Engineer: The target is a phage tail assembly chaperone from Nitrosomonas: MFKIEQQKTVIWPVPVSIPRDGGRITRSTFDAEFELLPQNEFTAIYQQDGGNDEDLLRRVLVGWQGVADPDGDPFDYSEERRELLIGIPYVRTALVSAYLDCSFGKAAARKN
The starting antibody Fv, numbered sequentially along each chain, is: VH: EVQLEQSGAELMKPGASVKISCKATGYTFTDDFIEWIKQRPGHSLEWIGEIDPEDGDTYYNEKVKGKVTFTADASSNTAYMQLSSLTSEDSAVYYCARGQSALEYWGQGTTLTVSS VL: DIELTQSPATLSVTPGDSVSLSCRASQSVDFPLHWYQQKSHESPRLLIKYAQFSMSGIPSRFSGSGSGTDFTLSINSVETEDFGVYFCQQSGSSSWTFGGGTKLDIK

Predicted complex (target, then binder):
């Protein structure tokens, strides 16, 4: 009997450097749920110049925990809210950096 | 703020052993591997290997097997590299570093001089 | 081991020039190819990870490109603080390696 397996997801910490008045930085961390792409699909997203980070995150960011809106209320994951979150440059940068480490870091790269 | 602070310079004689420390602050020490890097004067960087501070698991570059031993002490947030049977080829700056794949955080380096 | 060959060994330029530094791998590295800057008597500083992704706080004049075996670090309009040695590094195999470096000198 052939059984189709669900694609695995990984819960991964996302450290965010939040810019503040006067050039100060606040650091905060939330957990993202990432769906890891096959190598060829990841490559296809980044074969073209710039503007592809949002396309990556639309494909791989499938959940999160520990995010609040400006009023401090829980900002639960939805695809619509994902668009709002990834539209914030410092959040988008943090998410891409976290995904790269999750997908290509020690757990993915080591063969020993 | 993540910081890696290494022990001070060492002047050693051939055949001796030395232990270099790397104290980590600003993150949970057991969350990431510590990498060790060698740089001889006028040469490129050479990856020596790594230790997982969570369980003490290690991986060494094959070129340094038998020369180097890594340890870690979670209670002091400190990783160690011991070099044995020192020769002049061991004279270098040694770095500890941290990162998942790319090395984002580096210690200040420890200069080891081996001379007769 | 994957050998990384950097060229040229030295670049002498005037501030304001644009330059490209090459890193060629002996076999495919895919994405885990990273770039560092090292100034005299300092630790290396990570500039770009995974070929093209700049670290926070790195000036926009630095960019990375390439895939497979051929990678490039570009610096548009070099500034005086950019002089130093640049290394590429791969982490796509069990044994990590660095290139020999490119020294960026003031002309």
């Amino acid at each position: 009997m052939f059984k189709i397996e669900q694609q695995k997801t990984v819960i991964w910490p996302v450290p965010v450097s939040i810019p503040r008045d006067g050039g100060r930085i606040t650091r905060s961390t939330f957990d993202a749920e990432f769906e890891l792409l096959p190598q060829n699909e990841f490559t296809a997203i980044y074969q073209q110049d710039g503007g592809n980070d949002e396309d990556l995150l639309r494909r791989v960011l499938v959940g999160w925990q520990g995010v609040a809106d400006p009023d401090g209320d829980p900002f639960d994951y939805s695809e619509e809210r994902r668009e709002l979150l990834i539209g914030i440059p410092y959040v988008r940068t943090a998410l891409v950096s976290a995904y790269l480490d999750c997908s290509f870091g020690k757990a993915a790269a080591r063969k020993n | 703020e993540v910081q890696l602070e290494q022990s001070g310079a060492e002047l050693m004689k051939p055949g001796a052993s030395v232990k270099i420390s790397c104290k980590a602050t600003g993150y949970t020490f057991t969350d990431d591997f510590i990498e060790w890097i060698k740089q001889r004067p006028g040469h490129s960087l050479e990856w020596i290997g790594e230790i997982d501070p969570e369980d003490g698991d290690t991986y060494y570059n094959e070129k340094v097997k038998g020369k180097v031993t890594f340890t870690a002490d979670a209670s002091s947030n400190t990783a160690y590299m011991q070099l044995s049977s020192l020769t002049s080829e061991d004279s270098a700056v040694y770095y500890c570093a941290r990162g998942q794949s790319a090395l984002e955080y580096w210690g200040q380096g420890t200069t080891l001089t081996v001379s007769s | 081991d994957i050998e990384l060959t950097q060229s040229p060994a030295t670049l002498s330029v005037t501030p304001g020039d644009s330059v490209s530094l090459s890193c060629r791998a002996s076999q495919s590295v895919d994405f885990p190819l990273h770039w560092y800057q090292q100034k005299s008597h300092e630790s290396p500083r990570l500039l770009i990870k995974y070929a093209q992704f700049s670290m926070s706080g790195i000036p926009s004049r630095f960019s990375g490109s390439g895939s497979g075996t051929d990678f490039t670090l570009s610096i548009n309009s070099v500034e005086t603080e950019d002089f130093g040695v640049y290394f590429c590094q791969q982490s796509g195999s069990s044994s990590w390696t660095f290139g020999g470096g490119t020294k960026l000198d003031i002309k």

Analyst: All structures and binding outcomes here are computed, not measured.

Engineer: Do VH Tyr105→His, VL Tyr50→Gln and VL Ser94→Gly together reduce binding?

Analyst: Yes, predicted binding falls sharply, and the variant cannot be placed reliably. In the starting design, VL Tyr50 in CDR-L2 lies against target Leu100 and Phe104 and hydrogen-bonds to Asp101. Gln lacks that ring, a plausible cost, but the other mutations may contribute: VL Ser94 makes a backbone hydrogen bond to target Arg110, and VH Tyr105 grazes target Arg27.

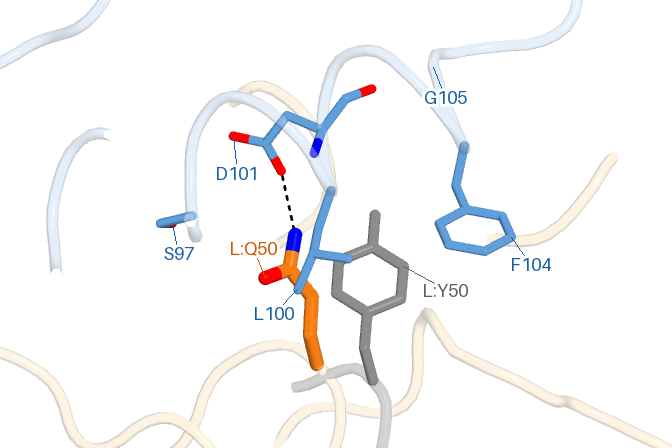
VL Tyr50→Gln near target Leu100, Asp101 and Phe104, with the old side chain gray, the new one orange and target residues blue. Only one of the repeated predictions is pictured each time, with dashes for its possible hydrogen bonds; the discussion ignores those that don't recur across predictions.

Engineer: Is the variant with VH Phe33→Tyr, VL Lys49→Arg and VL Tyr50→Leu the better binder?

Analyst: No, it is predicted far worse, with no dependable pose. Originally, VH Phe33 rests on target Lys106, while framework residue VL Lys49 bonds to target Ser97 and Asp101. Arg keeps the charge but changes its geometry, and Leu cannot supply VL Tyr50's hydrogen bond. Their effects cannot be separated.

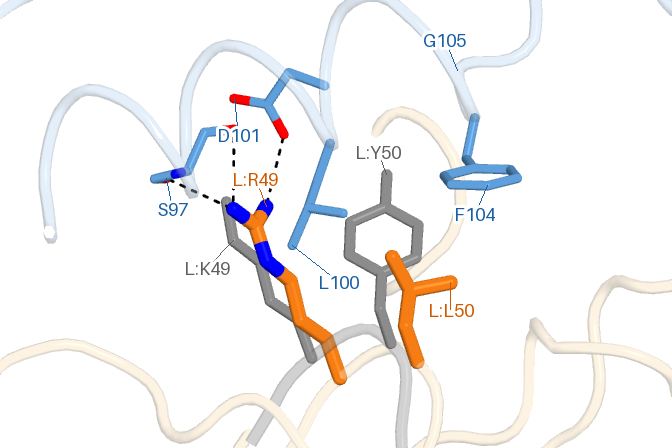
VL Tyr50→Leu and VL Lys49→Arg near target Ser97, Leu100, Asp101 and Phe104.

Engineer: Up, down or flat: binding after VL Asp30→Val and VL Ser94→Thr?

Analyst: Down, by prediction, and the pose is uncertain. VL Asp30 in CDR-L1 meets target Gln39, a polar partner that Val may suit poorly. Thr adds branching in CDR-L3, which could disturb the backbone bond to target Arg110.

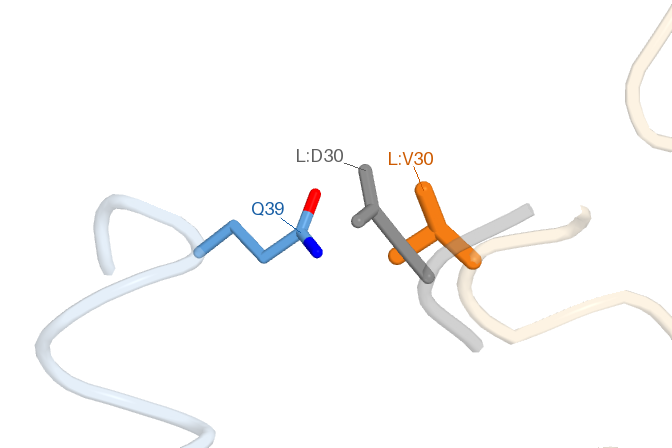
VL Asp30→Val beside target Gln39.

Engineer: Do VH Phe29→Tyr and VL Phe31→Tyr leave affinity intact?

Analyst: Predicted affinity actually increases, making this the best design so far. VL Tyr31 keeps Phe's contacts with target Gln39, Phe42, Thr43 and Phe104 and adds a hydrogen bond to Thr43. In CDR-H1, VH Tyr29 settles against target Pro15, Arg27 and Ser28, where Phe had no consistent contact. VH Phe33 also reaches target Arg110. Either new hydroxyl could be responsible, and both carry forward.

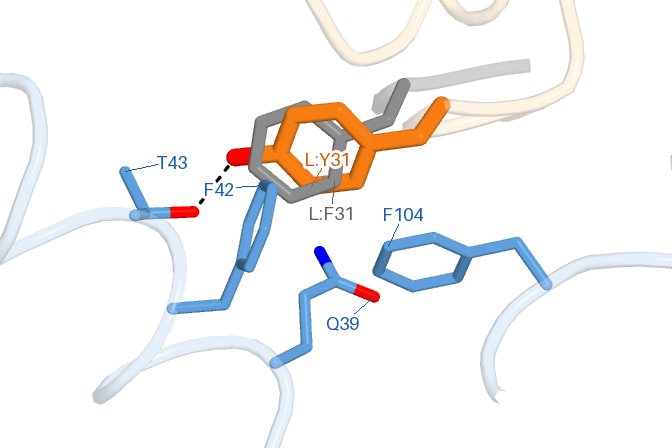
VL Phe31→Tyr among target Gln39, Phe42, Thr43 and Phe104.

Engineer: Do VH Glu50→Pro and VL Phe53→Thr reduce binding?

Analyst: Yes, the prediction is worse than for the best design so far. VH Glu50 in CDR-H2 forms salt bridges with target Lys106 and Arg110, whereas Pro only leans on Arg110. VL Phe53 covers target Phe42, Tyr46, Val96 and Leu100, while the smaller Thr just brushes Leu100. A new salt bridge from VH Glu35 to target Arg110 apparently cannot compensate.

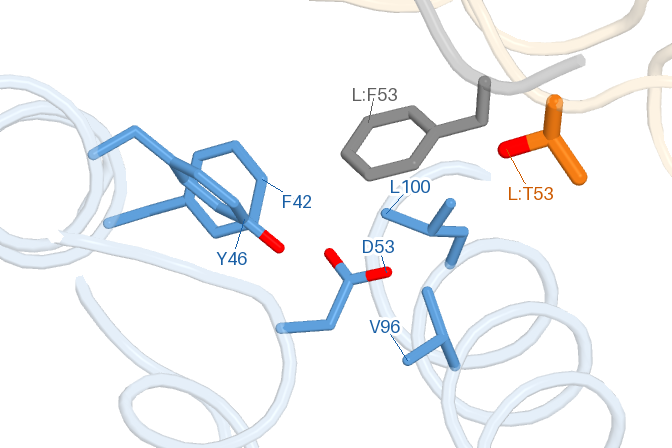
VL Phe53→Thr facing target Phe42, Tyr46, Val96 and Leu100.

Engineer: Is the variant with VH Tyr29→Trp, VH Asp31→Gly and VH Glu50→Arg the better binder?

Analyst: No, it is predicted worse. VH Gly31 gains a backbone hydrogen bond to target Lys106, but Trp loses VH Tyr29's contacts, and VH Arg50 loses both salt bridges. A positive charge probably fits badly beside target Lys106 and Arg110.

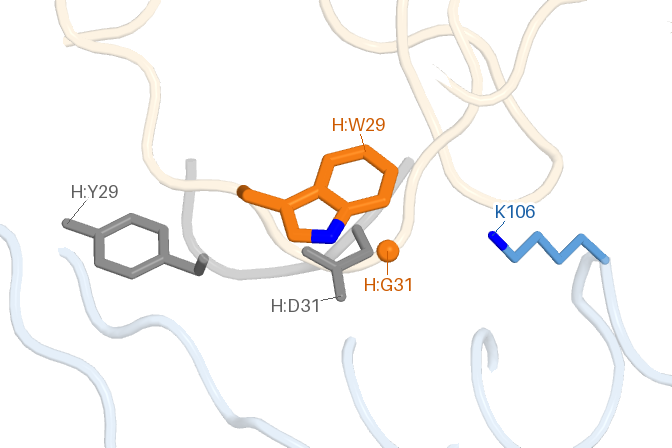
VH Tyr29→Trp and VH Asp31→Gly with target Lys106, the old binder laid onto the new pose.

Engineer: Up, down or flat: binding after VH Tyr29→Asp and VH Ser101→Leu?

Analyst: Down in the model. VH Asp29 hydrogen-bonds to target Thr29 but gives up the ring's contacts with target Pro15, Arg27 and Ser28. In CDR-H3, Leu presses on target Phe104 and Gly105, which Ser only skims. The lost ring may outweigh these gains.

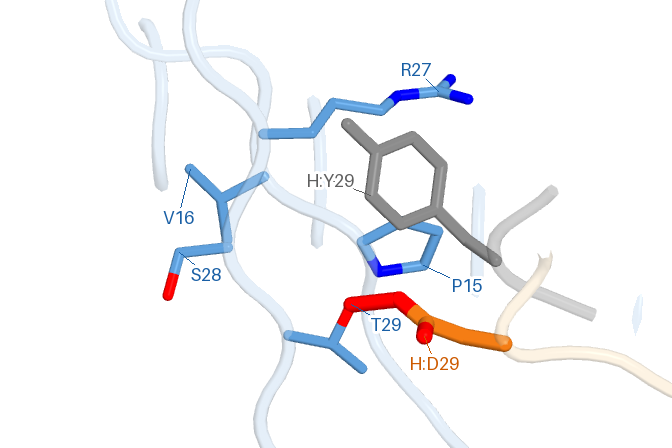
VH Tyr29→Asp near target Pro15, Arg27, Ser28 and Thr29.

Engineer: Do VH Asp31→Leu, VH Glu50→Gln and VL Pro32→Phe leave affinity intact?

Analyst: No, predicted affinity drops steeply, and no trustworthy pose emerges. Gln lacks the charge behind VH Glu50's salt bridges, and Phe may crowd the spot where VL Pro32 grazes target Phe104. VH Asp31 has no regular contact to lose.

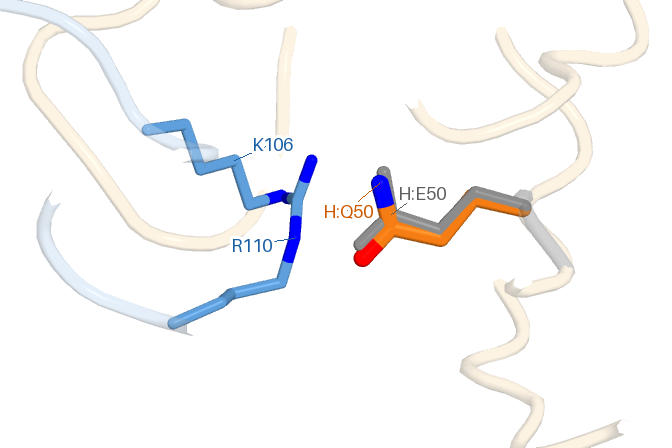
VH Glu50→Gln near target Lys106 and Arg110, the variant laid onto the earlier design's pose.

Engineer: Do VH Ser101→Thr and VL Asp30→Arg reduce binding?

Analyst: Yes, predicted binding is much weaker, and the placement is unreliable. VL Asp30 hydrogen-bonds to target Gln39 in the best design so far, and the long, oppositely charged Arg may disrupt that. Thr adds only a methyl near target Phe104, Gly105 and Lys106, though neither mutation is tested alone.

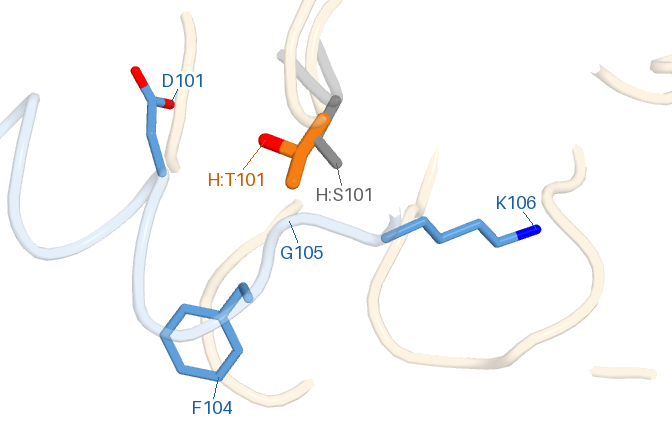
VH Ser101→Thr near target Asp101, Phe104, Gly105 and Lys106.

Engineer: Is the variant with VH Tyr29→Phe and VL Tyr31→His the better binder?

Analyst: No, it is predicted worse, with a doubtful pose. VH position 29 reverts to a residue that earlier made no lasting contact. His, smaller and more polar than VL Tyr31, may struggle to cover target Phe42 and Phe104 while reaching Thr43.

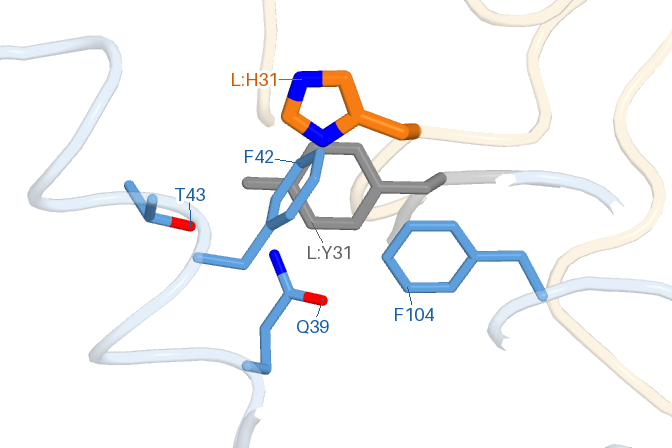
VL Tyr31→His among target Gln39, Phe42, Thr43 and Phe104.

Engineer: Up, down or flat: binding after VH Tyr29→Trp, VH Gln100→Leu and VL Lys49→Leu?

Analyst: Far down, as predicted, with no settled pose. VH Gln100 in CDR-H3 lies against target Asp101, and VL Lys49 forms a salt bridge with it. Two leucines would leave that acid with greasy neighbours, a likely penalty, and Trp again displaces VH Tyr29.

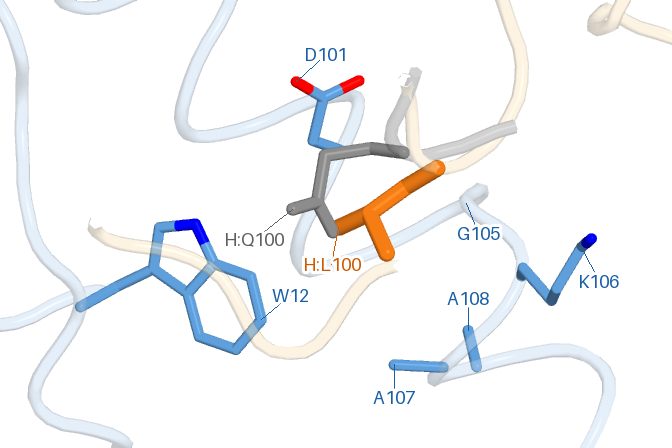
VH Gln100→Leu near target Asp101, Gly105 and Lys106.

Engineer: Does VL Gln52→Met leave affinity intact?

Analyst: Predicted affinity rises, and this becomes the best design so far. Gln in CDR-L2 hardly reaches target Tyr46, whereas Met nestles against both Phe42 and Tyr46. This mutation alone earns the credit, probably because a flexible, nonpolar side chain suits those aromatic rings.

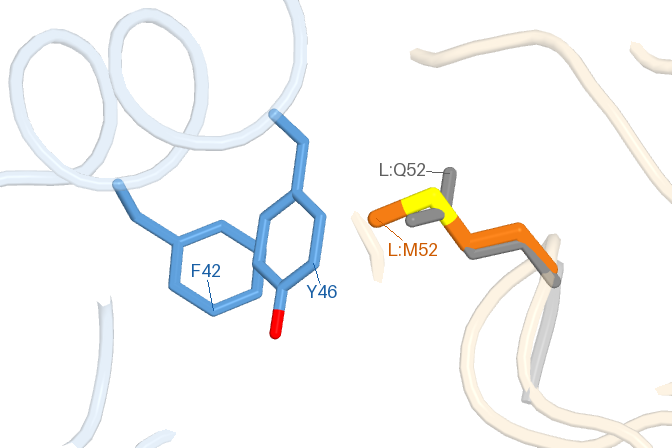
VL Gln52→Met beside target Phe42 and Tyr46.

Engineer: Does VL Lys49→Ser reduce binding?

Analyst: Yes, predicted binding weakens. Lys hydrogen-bonds to target Ser97, and Ser, presumably too short, makes no stable contact. The loss comes despite VH Glu35 gaining a salt bridge to target Arg110, so this framework position matters in its own right.

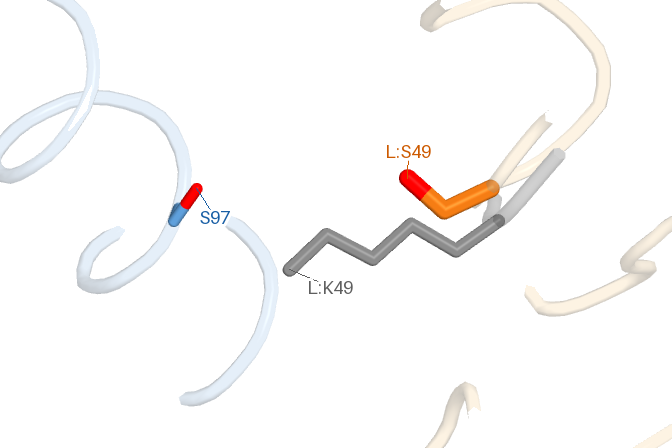
VL Lys49→Ser beside target Ser97.

Engineer: Is the variant with VH Tyr59→Leu, VH Ser101→Thr and VL Pro32→Ser the better binder?

Analyst: Yes, it is predicted better, and all three mutations join the best design so far. VL Ser32 hydrogen-bonds to the backbone of target Phe104, which Pro only grazed. VH Thr101 sits more snugly than Ser against target Gly105 and Lys106. VH position 59 has no persistent contact either way, and VH Phe33 slips off target Arg110. Thr's presence here points to VL Arg30 as the likelier cause of the earlier drop.

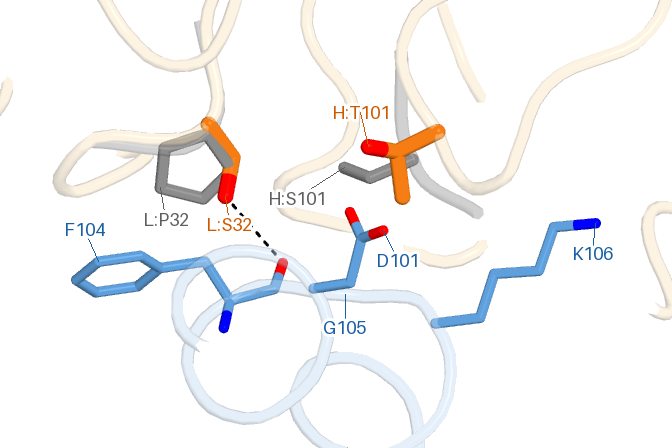
VH Ser101→Thr and VL Pro32→Ser near target Phe104, Gly105 and Lys106.

Engineer: Up, down or flat: binding after VH Tyr27→Glu and VH Phe33→Ser?

Analyst: Up in the prediction, so both CDR-H1 mutations are kept. The local contacts do not explain it: Glu loses VH Tyr27's contact with target Arg27, and Ser brushes target Lys106, where Phe brushed both Lys106 and Arg110. The benefit may be indirect, since VH Gln100 now meets target Lys106 and VL Ser94 meets target Arg110.

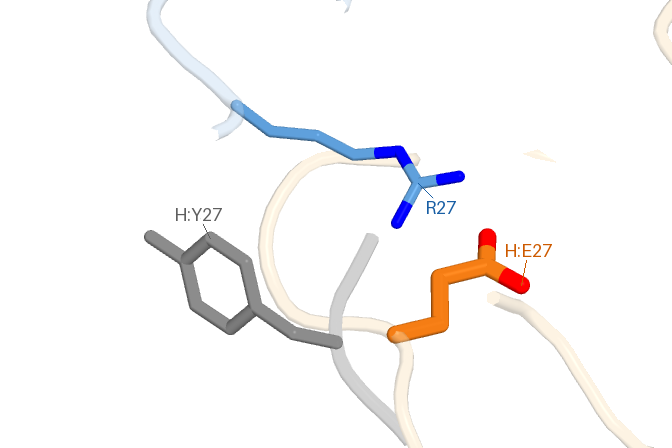
VH Tyr27→Glu near target Arg27.

Engineer: Which design is best overall?

Analyst: That last variant, predicted to bind far better than the start, with a confidently modelled interface. It carries VH Tyr27→Glu, Phe29→Tyr, Phe33→Ser, Tyr59→Leu and Ser101→Thr, plus VL Phe31→Tyr, Pro32→Ser and Gln52→Met.
Its sequence is: VH: EVQLEQSGAELMKPGASVKISCKATGETYTDDSIEWIKQRPGHSLEWIGEIDPEDGDTLYNEKVKGKVTFTADASSNTAYMQLSSLTSEDSAVYYCARGQTALEYWGQGTTLTVSS VL: DIELTQSPATLSVTPGDSVSLSCRASQSVDYSLHWYQQKSHESPRLLIKYAMFSMSGIPSRFSGSGSGTDFTLSINSVETEDFGVYFCQQSGSSSWTFGGGTKLDIK

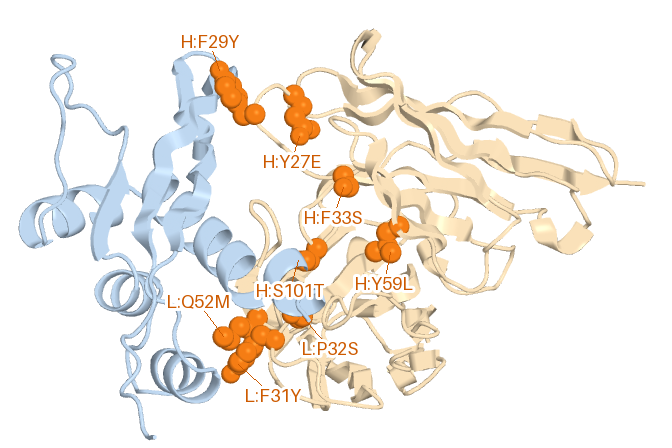
The whole final complex, target pale blue and binder pale orange, with side chains that differ from the start as orange spheres.

Engineer: What does this target want from a binder?

Analyst: The predictions favor aromatic and nonpolar cover for the target's helical patch of Phe42, Tyr46, Val96, Leu100 and Phe104, supplied by VL Tyr31, Tyr50, Met52 and Phe53. The two tyrosines also hydrogen-bond to target Thr43 and Asp101. Around that patch they favor polar partners: VL Asp30 for target Gln39, the long VL Lys49 for target Ser97, and VL Ser32 for the target's Phe104 backbone.

Target Lys106 and Arg110 call for acids, with VH Glu50 bridging both and VH Glu35 pairing with Lys106. VH Gln100 and the compact VH Thr101 lie against the target's Asp101 to Lys106 stretch, and VH Tyr29 rests on target Arg27.

The predictions disfavor removing VH Glu50's charge, replacing VH Tyr29 or VL Asp30, shrinking the VL aromatics, and shortening VL Lys49. Only the gain from VL Gln52→Met and the loss from VL Lys49→Ser come from single mutations, so the other preferences are inferred from combinations.